# A minibinder against a Mucilaginibacter receiver domain

A phenylalanine projects from one helix of the target, a response regulator receiver domain-containing protein from Mucilaginibacter. It belongs to a nonpolar patch bordered by acidic residues, which an 82-residue minibinder covers with its first and third helices.

Target sequence: MLAVLKTVLVVEDDHDIRELIVFILEAEGYEVASLDSGREVMLTVQRTSPDMLLLDVRLGDMDGRDICKALKSSPATSQMPVMIVSATHGWGTRHEKQCMADDYLAKPFDVTDLLVRVSDLVNRASA

Starting binder sequence: NREALFEAARQLAMILIRARELAESGDEEAIEEVLDDAEELEDEVDEADEDDDDDDFDRIREMVERLIRVLREMLENFEANQ

Folding the sequences together gives this model.
Amino acid sequence: MLAVLKTVLVVEDDHDIRELIVFILEAEGYEVASLDSGREVMLTVQRTSPDMLLLDVRLGDMDGRDICKALKSSPATSQMPVMIVSATHGWGTRHEKQCMADDYLAKPFDVTDLLVRVSDLVNRASA
Amino acid sequence: NREALFEAARQLAMILIRARELAESGDEEAIEEVLDDAEELEDEVDEADEDDDDDDFDRIREMVERLIRVLREMLENFEANQ
Repeated sequence: MLAVLKTVLVVEDDHDIRELIVFILEAEGYEVASLDSGREVMLTVQRTSPDMLLLDVRLGDMDGRDICKALKSSPATSQMPVMIVSATHGWGTRHEKQCMADDYLAKPFDVTDLLVRVSDLVNRASA
Repeated sequence: NREALFEAARQLAMILIRARELAESGDEEAIEEVLDDAEELEDEVDEADEDDDDDDFDRIREMVERLIRVLREMLENFEANQ
């Protein structure tokens, strides 16, 4: 019997980038769910308990860093690893330190770097 | 071939992000360079898919073809505005 696969929730509003990230993670053997906005993230995390969240900063009318802060402030979700993905200029604003993300990935990203970081985060809970 | 698949995905990720930035900037010469990269990637995917058994190559091919169409439309718009 196969063990339960690791599940990654991907939140990215750009259709093509989201499809590519989902493709990469599925090809590596993860179960992947995705959202095209930040509006359903909290409910989806509560319903499905993914092993980690990959969360873009710019999500239309929402900022992924605010969503990350909300998740880390709630006892029910604070232990779930969150990786922030950022392509934002203006890096002088409040940054990932204030959202308490577990890791960060810059756009454009290297596929190997993405996969190594995802593996590190999803395997923390098994220690 | 998983290494070829991940190399194609890496190239596509770089091209997609560049193409999105170029749609806002209007740099026609840079768009032509990105289109050349995308067309070269299409050829590489077609060559790697000669084993004819992997839905993953079909998926990445569709993504590349869609990107090429978008880039060609961008160039047509710039040429019309010359």

All structures and binding effects described here come from computation rather than experiment. Each mutant is made from the running best, initially the starting design, and edited positions always refer to the binder.

## Helix 1 and the neighboring face of helix 3

The first mutant changes F to K at position 6 and R to V at position 59. Calculations indicate that the pair strongly disfavors complex formation. Binder F6 rests against target A27, V111 and L115, while binder R59 lies on target F23 and forms a salt bridge with target E26. The mutant has no reliable bound structure. Placing a charge among nonpolar side chains is a plausible cost, although the effects of the two edits cannot be separated.

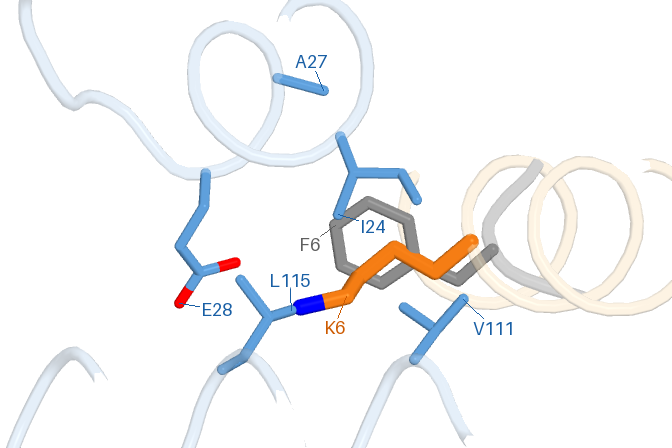
F to K at position 6, laid onto the earlier design's pose, with the old side chain in gray, the new one in orange and target I24, A27, E28, V111 and L115 in blue. In every panel, a dashed line is a polar contact in that particular model; some don't hold up in repeat predictions, and the text doesn't count them.

The mutant with A to H at position 13 and I to V at position 17 shows better predicted binding. Binder A13 reaches only target F109, whereas histidine also meets target L20, K107 and P108 and hydrogen bonds to the F109 backbone. Binder V17 gives up the isoleucine's contacts with target K107 and P108 and just grazes target I17. The histidine's fit against the loop may explain the gain, but neither edit is tested alone. Both are carried forward.

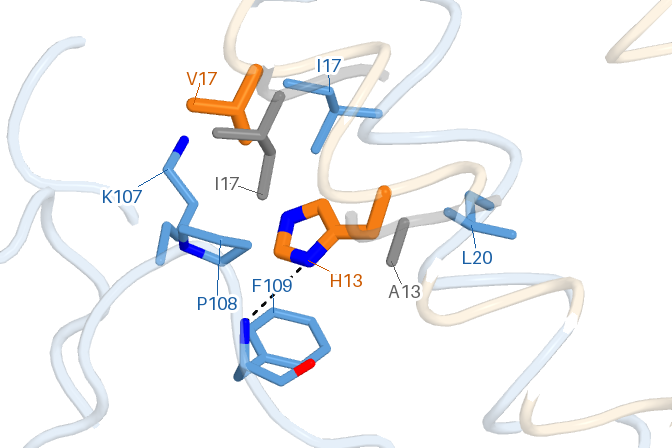
A to H at position 13 and I to V at position 17, with target I17, L20, K107, P108 and F109.

Changing L to Y at position 16 and R to Q at position 59 is classified by prediction as strongly affinity-reducing. Binder L16 sits against target D16, I17 and L20, where a tyrosine ring may be too bulky. Glutamine at 59 lacks the charge that pairs with target E26. No dependable complex emerges, so both explanations are tentative, and the running best stands.

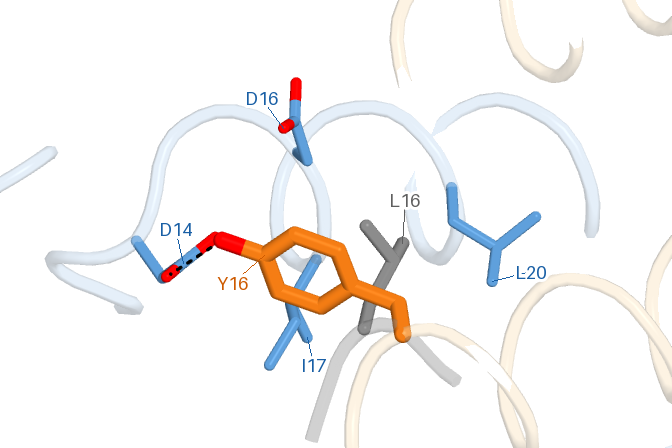
L to Y at position 16, with target D14, D16, I17 and L20.

For binding the target, R to H at position 20 with M to H at position 63 is predicted to be highly detrimental. Binder R20 forms salt bridges with target E12 and D13 and touches D14, though it lies near the target's positive R58 and K107. Binder M63 spans target E19, L20 and F23. Histidine, shorter than arginine and more polar than methionine, may suit neither role, but the mutant cannot be placed with confidence. Neither edit is kept.

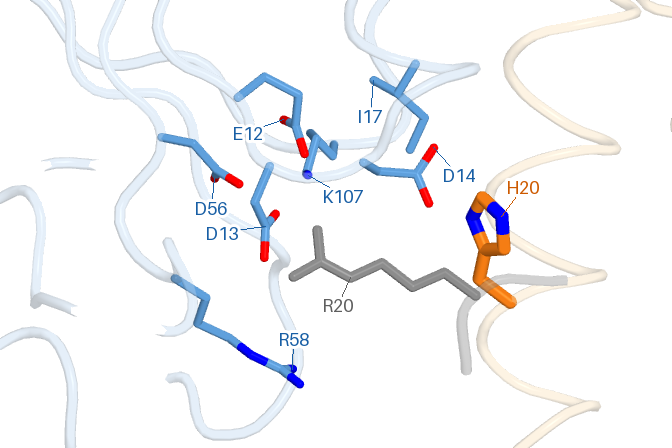
R to H at position 20, with target E12, D13, D14, R58 and K107.

## Around target F23 and L20

For L to F at position 5 with D to G at position 56, the computed verdict is an impaired binder. Both original residues contact target F23. The new phenylalanine keeps that contact, while glycine nearly loses it, and binder R59 switches its salt bridge from target E26 to E19. Glycine may leave F23 less covered and loosen helix 3, though the larger ring at position 5 could also contribute. The pair is dropped.

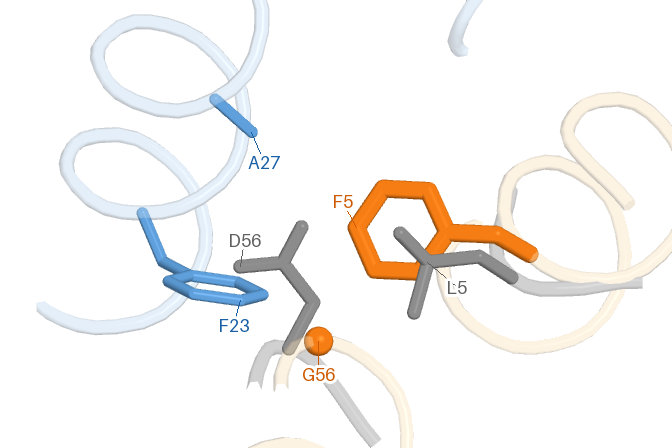
L to F at position 5 and D to G at position 56, with target F23 and A27.

Once H to F at position 13 and R to L at position 59 are made, the modelled interaction is severely undermined. Binder F13 lies against target I17, L20, I21 and F109, without the histidine's backbone hydrogen bond or its contacts with target K107 and P108. Binder L59 still touches target F23 but cannot form a salt bridge. Binder F6, L16 and I60 lose target L115, L20 and F23, respectively, while binder M63 gains target D16. These scattered changes suggest that the binder sits differently, and the edits are discarded.

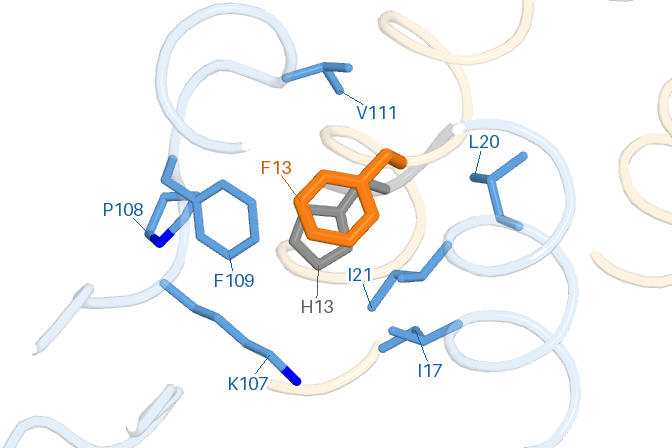
H to F at position 13, with target I17, L20, I21, K107, P108 and F109.

Calculations indicate that L to P at position 12 with I to L at position 60 strongly disfavors complex formation. In the running best, binder L12 meets target L20 and binder I60 meets target F23. The mutant yields no trustworthy pose and is set aside. Proline lacks the backbone NH used in helical hydrogen bonding, so a distorted helix 1 is the likelier, though unproven, cause.

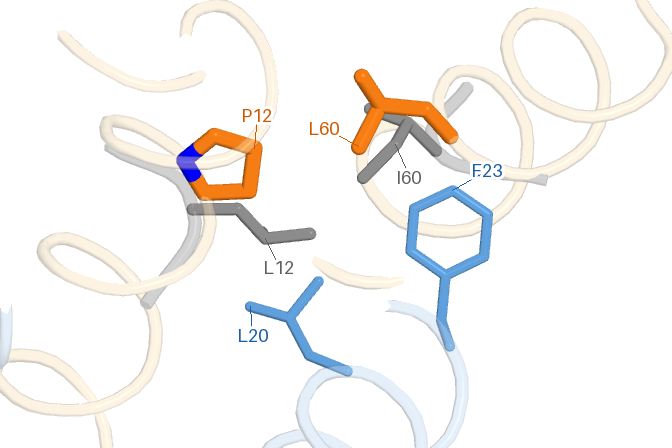
L to P at position 12 and I to L at position 60, with target L20 and F23.

## Farther along helix 3

The mutant with V to T at position 70 shows better predicted binding. Threonine is similar in size to valine and more polar, but neither residue makes steady contact with the target, so the contacts do not explain the gain. The edit joins the running best.

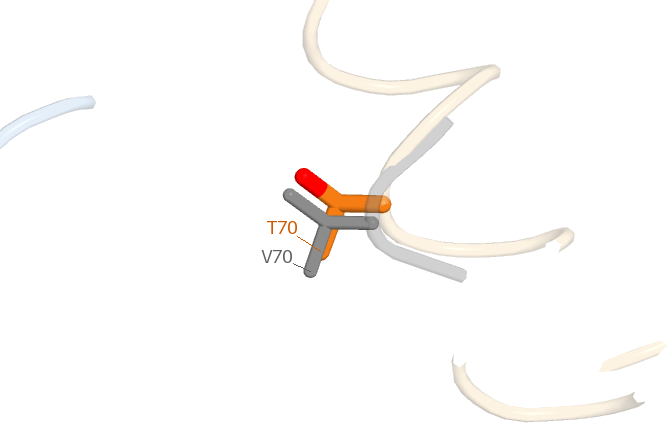
V to T at position 70, with no target residue close enough to be drawn.

M to L at position 63 has a computed classification of affinity-reducing. Methionine reaches across target E19, L20 and F23, whereas leucine retains only L20. Both are nonpolar, so this single edit suggests that a long, flexible side chain matters here. Methionine stays.

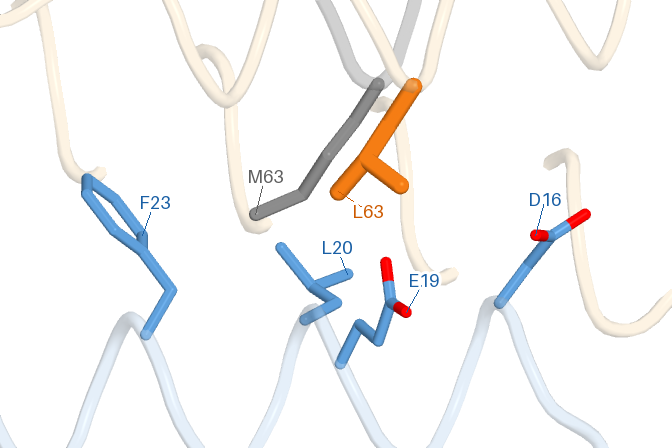
M to L at position 63, with target D16, E19, L20 and F23.

## The surface around target V111

As far as binding goes, F to I at position 6 with R to A at position 59 is expected to be highly detrimental. Binder I6 keeps target V111 but loses A27 and L115. Binder A59 still touches target F23 without the salt bridge to E26, and binder D56 loses its contact with target F23. Isoleucine branches close to the backbone and may fit this patch poorly, although its share of the loss is uncertain. The running best is unchanged.

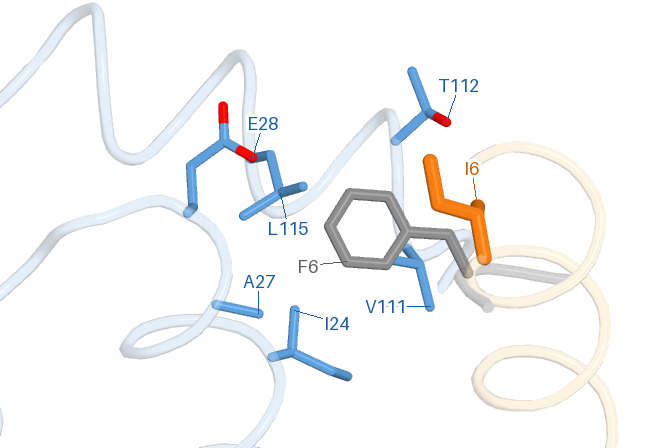
F to I at position 6, with target A27, V111, T112 and L115.

For R to T at position 10 with R to D at position 18, the predicted verdict is an improved binder. Binder R10 only brushes target F109, D110 and V111, while threonine settles against D110 and hydrogen bonds to the V111 backbone. Position 18 has no lasting target contact before or after, and binder R59 trades target E26 for E19. A short hydroxyl-bearing side chain seems well matched to the target backbone here, though the binder's reduced positive charge may also matter. Both edits are carried forward.

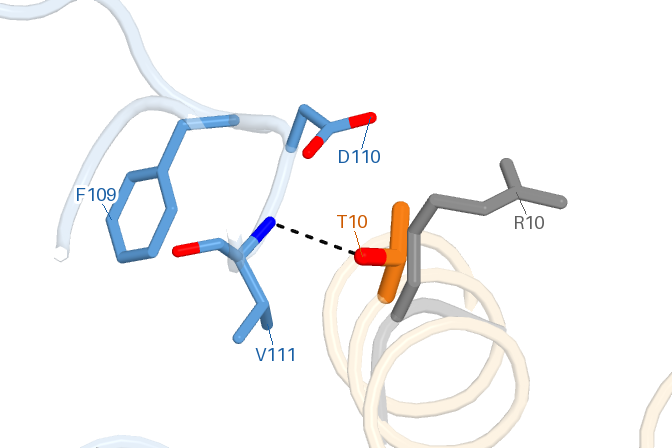
R to T at position 10, with target F109, D110 and V111.

## The acidic rim

Once L to Q at position 16 is made, the modelled interaction is about the same as in the running best. Glutamine keeps the contacts with target D16, I17 and L20 and adds a hydrogen bond to the D16 backbone. The cost of removing water from its amide may offset that bond. Leucine is retained.

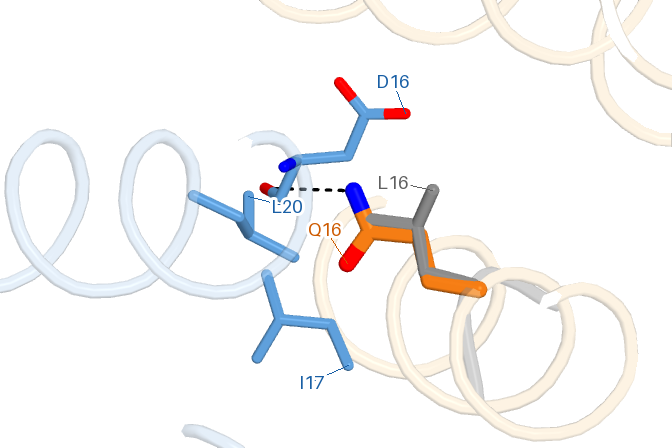
L to Q at position 16, with target D16, I17 and L20.

Calculations indicate that R to K at position 2 with R to Q at position 20 is roughly neutral toward complex formation. Binder K2 preserves the salt bridge with target E28 and the hydrogen bond to the target A27 backbone. Binder Q20 loses the salt bridges with target E12 and D13 and only skims that region. It also removes a positive charge near target R58 and K107, which may compensate. Neither edit is adopted.

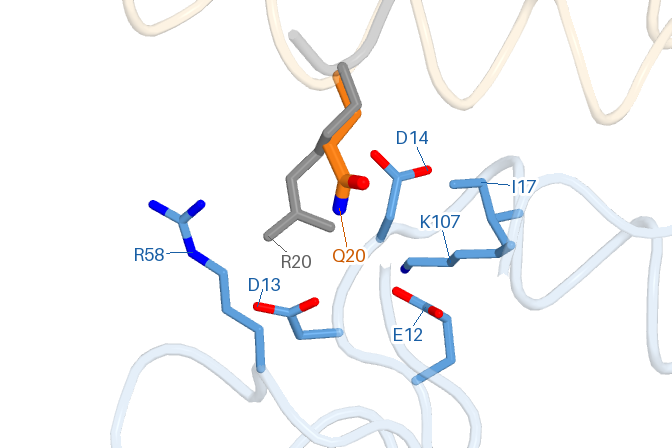
R to Q at position 20, with target E12, D13, D14, R58 and K107.

R to T at position 59 is classified by prediction as affinity-neutral. Threonine stays against target F23 but loses the contact and salt bridge with target E19. This hints that the earlier losses involving position 59 owe more to the accompanying edits, although those mutants used other substitutions and began with the arginine paired to target E26. Arginine remains in the running best.

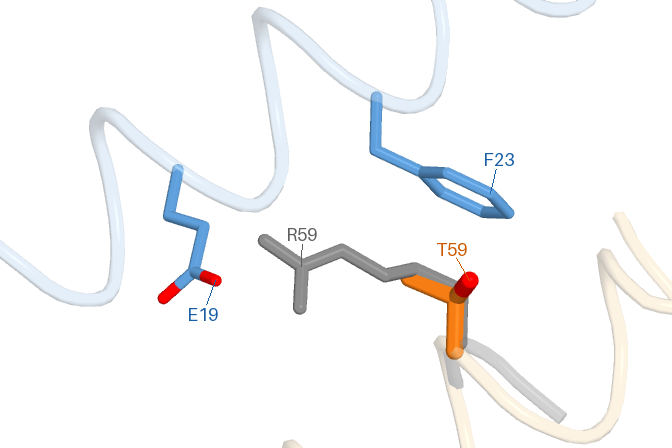
R to T at position 59, with target E19 and F23.

## From target L115 to the acidic loop

For binding the target, F to L at position 6 with L to T at position 67 is predicted to be beneficial. Binder F6 at this stage touches target V111 and L115, and leucine keeps only L115, a contact that the isoleucine mutant lost. Neither residue at position 67 engages the target steadily. The contacts do not account for the gain or show which edit supplies it. Both are carried forward.

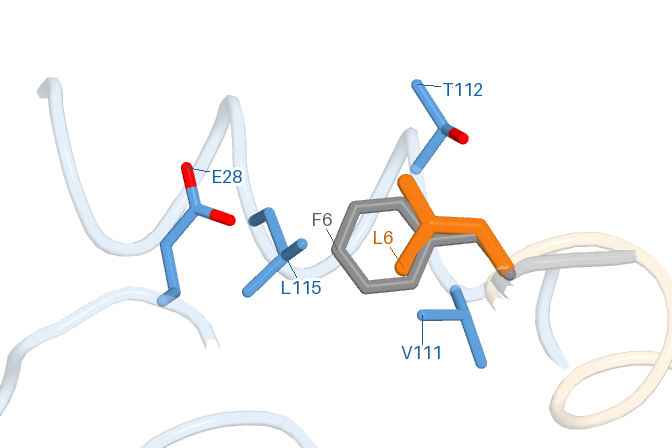
F to L at position 6, with target E28, V111, T112 and L115.

For L to Y at position 12 with R to W at position 20, the computed verdict is an impaired binder. Binder Y12 still meets target L20. Binder W20 hydrogen bonds to target D14 and lies against D14 and R58, giving up the salt bridges with target E12 and D13. Binder L16 also loses target L20, suggesting that one or both large rings disturb the fit of helix 1. The pair is dropped.

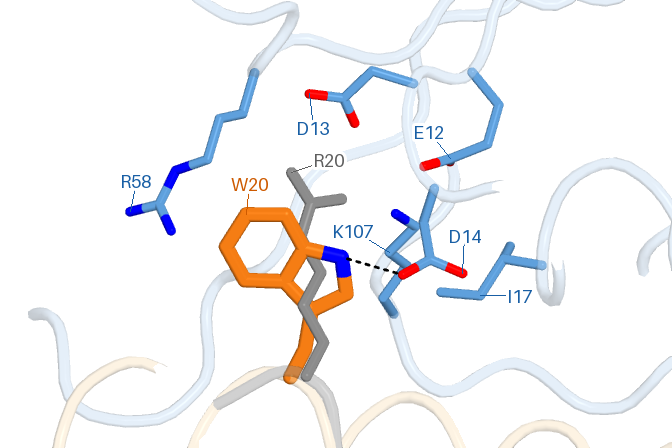
R to W at position 20, with target E12, D13, D14, R58 and K107.

Once L to Q at position 16 and D to N at position 56 are made, the predicted interaction is essentially preserved. Binder Q16 again keeps the leucine's contacts and bonds to the target D16 backbone. Binder N56 touches target F23 as aspartate does, so that contact appears not to need a charge. The running best stands.

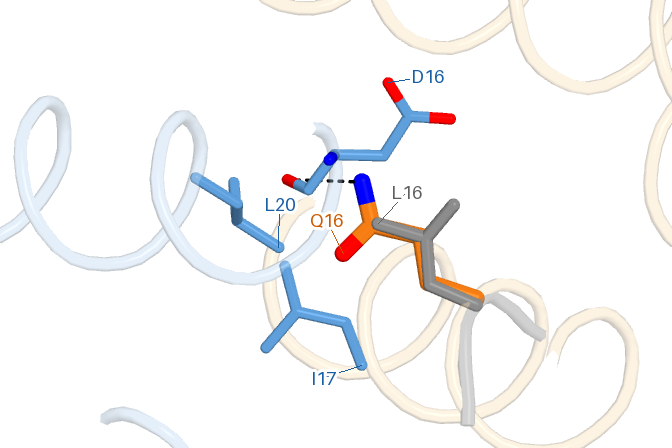
L to Q at position 16, beside target D16, I17 and L20.

The mutant with L to Q at position 16 alone, now in a binder carrying L6 and T67, shows about unchanged predicted binding. Contacts with target D16, I17 and L20 persist, and the added backbone hydrogen bond again brings no clear advantage. Leucine stays.

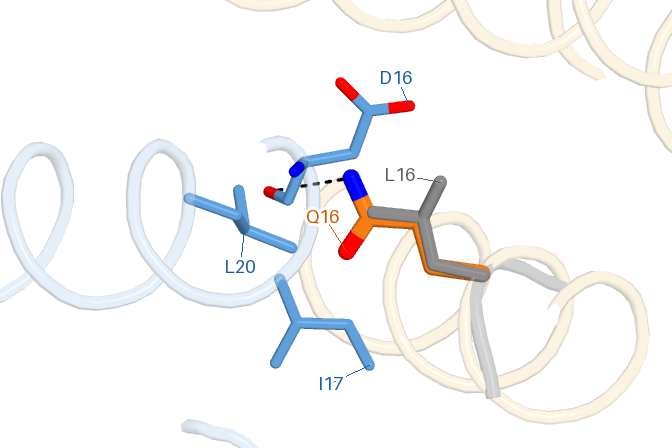
L to Q at position 16, shown against target D16, I17 and L20.

## The whole interface

The overall best design carries L6, T10, H13, V17, D18, T67 and T70. It is predicted to bind far better than the starting design, with a confidently modelled interface.

Final binder sequence: NREALLEAATQLHMILVDARELAESGDEEAIEEVLDDAEELEDEVDEADEDDDDDDFDRIREMVERTIRTLREMLENFEANQ

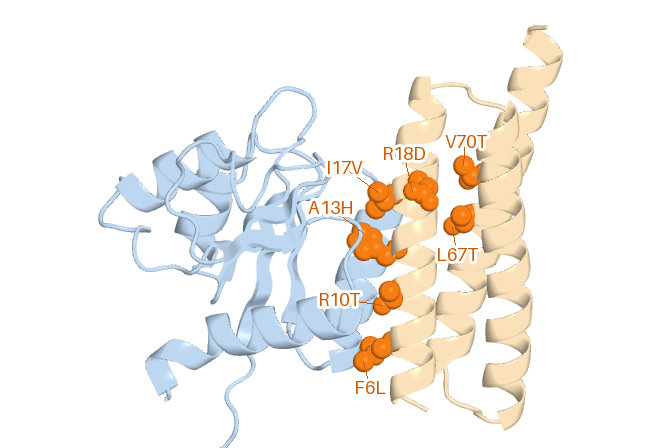
The final complex, with the target in pale blue, the binder in pale orange and side chains that differ from the start as orange spheres.

The predictions favor a largely nonpolar cover over target L20, F23 and I24, supplied by binder L5, A9, L12, L16 and M63, with methionine preferred to leucine at 63. They also favor a nonpolar residue at position 6 that reaches target L115, such as leucine. Along target P108 to V111, they favor histidine at 13 and threonine at 10, polar residues able to meet the target backbone, although only the threonine's hydrogen bond appears in the final model. The preferences at 6, 10 and 13 all come from paired edits. Threonine at 70 is favored without any steady target contact.

At the rim, binder R2, R20 and R66 pair with acidic target residues, and binder E24 pairs with target R58. The predictions are tolerant in this region, accepting lysine at 2 together with glutamine at 20, as well as glutamine at 16, asparagine at 56 and threonine at 59. They disfavor mutants containing lysine or isoleucine at 6, proline or glycine at the helical positions tried, new large aromatic rings at 5, 12, 13, 16 or 20, or histidines at 20 and 63, each judged alongside a second edit.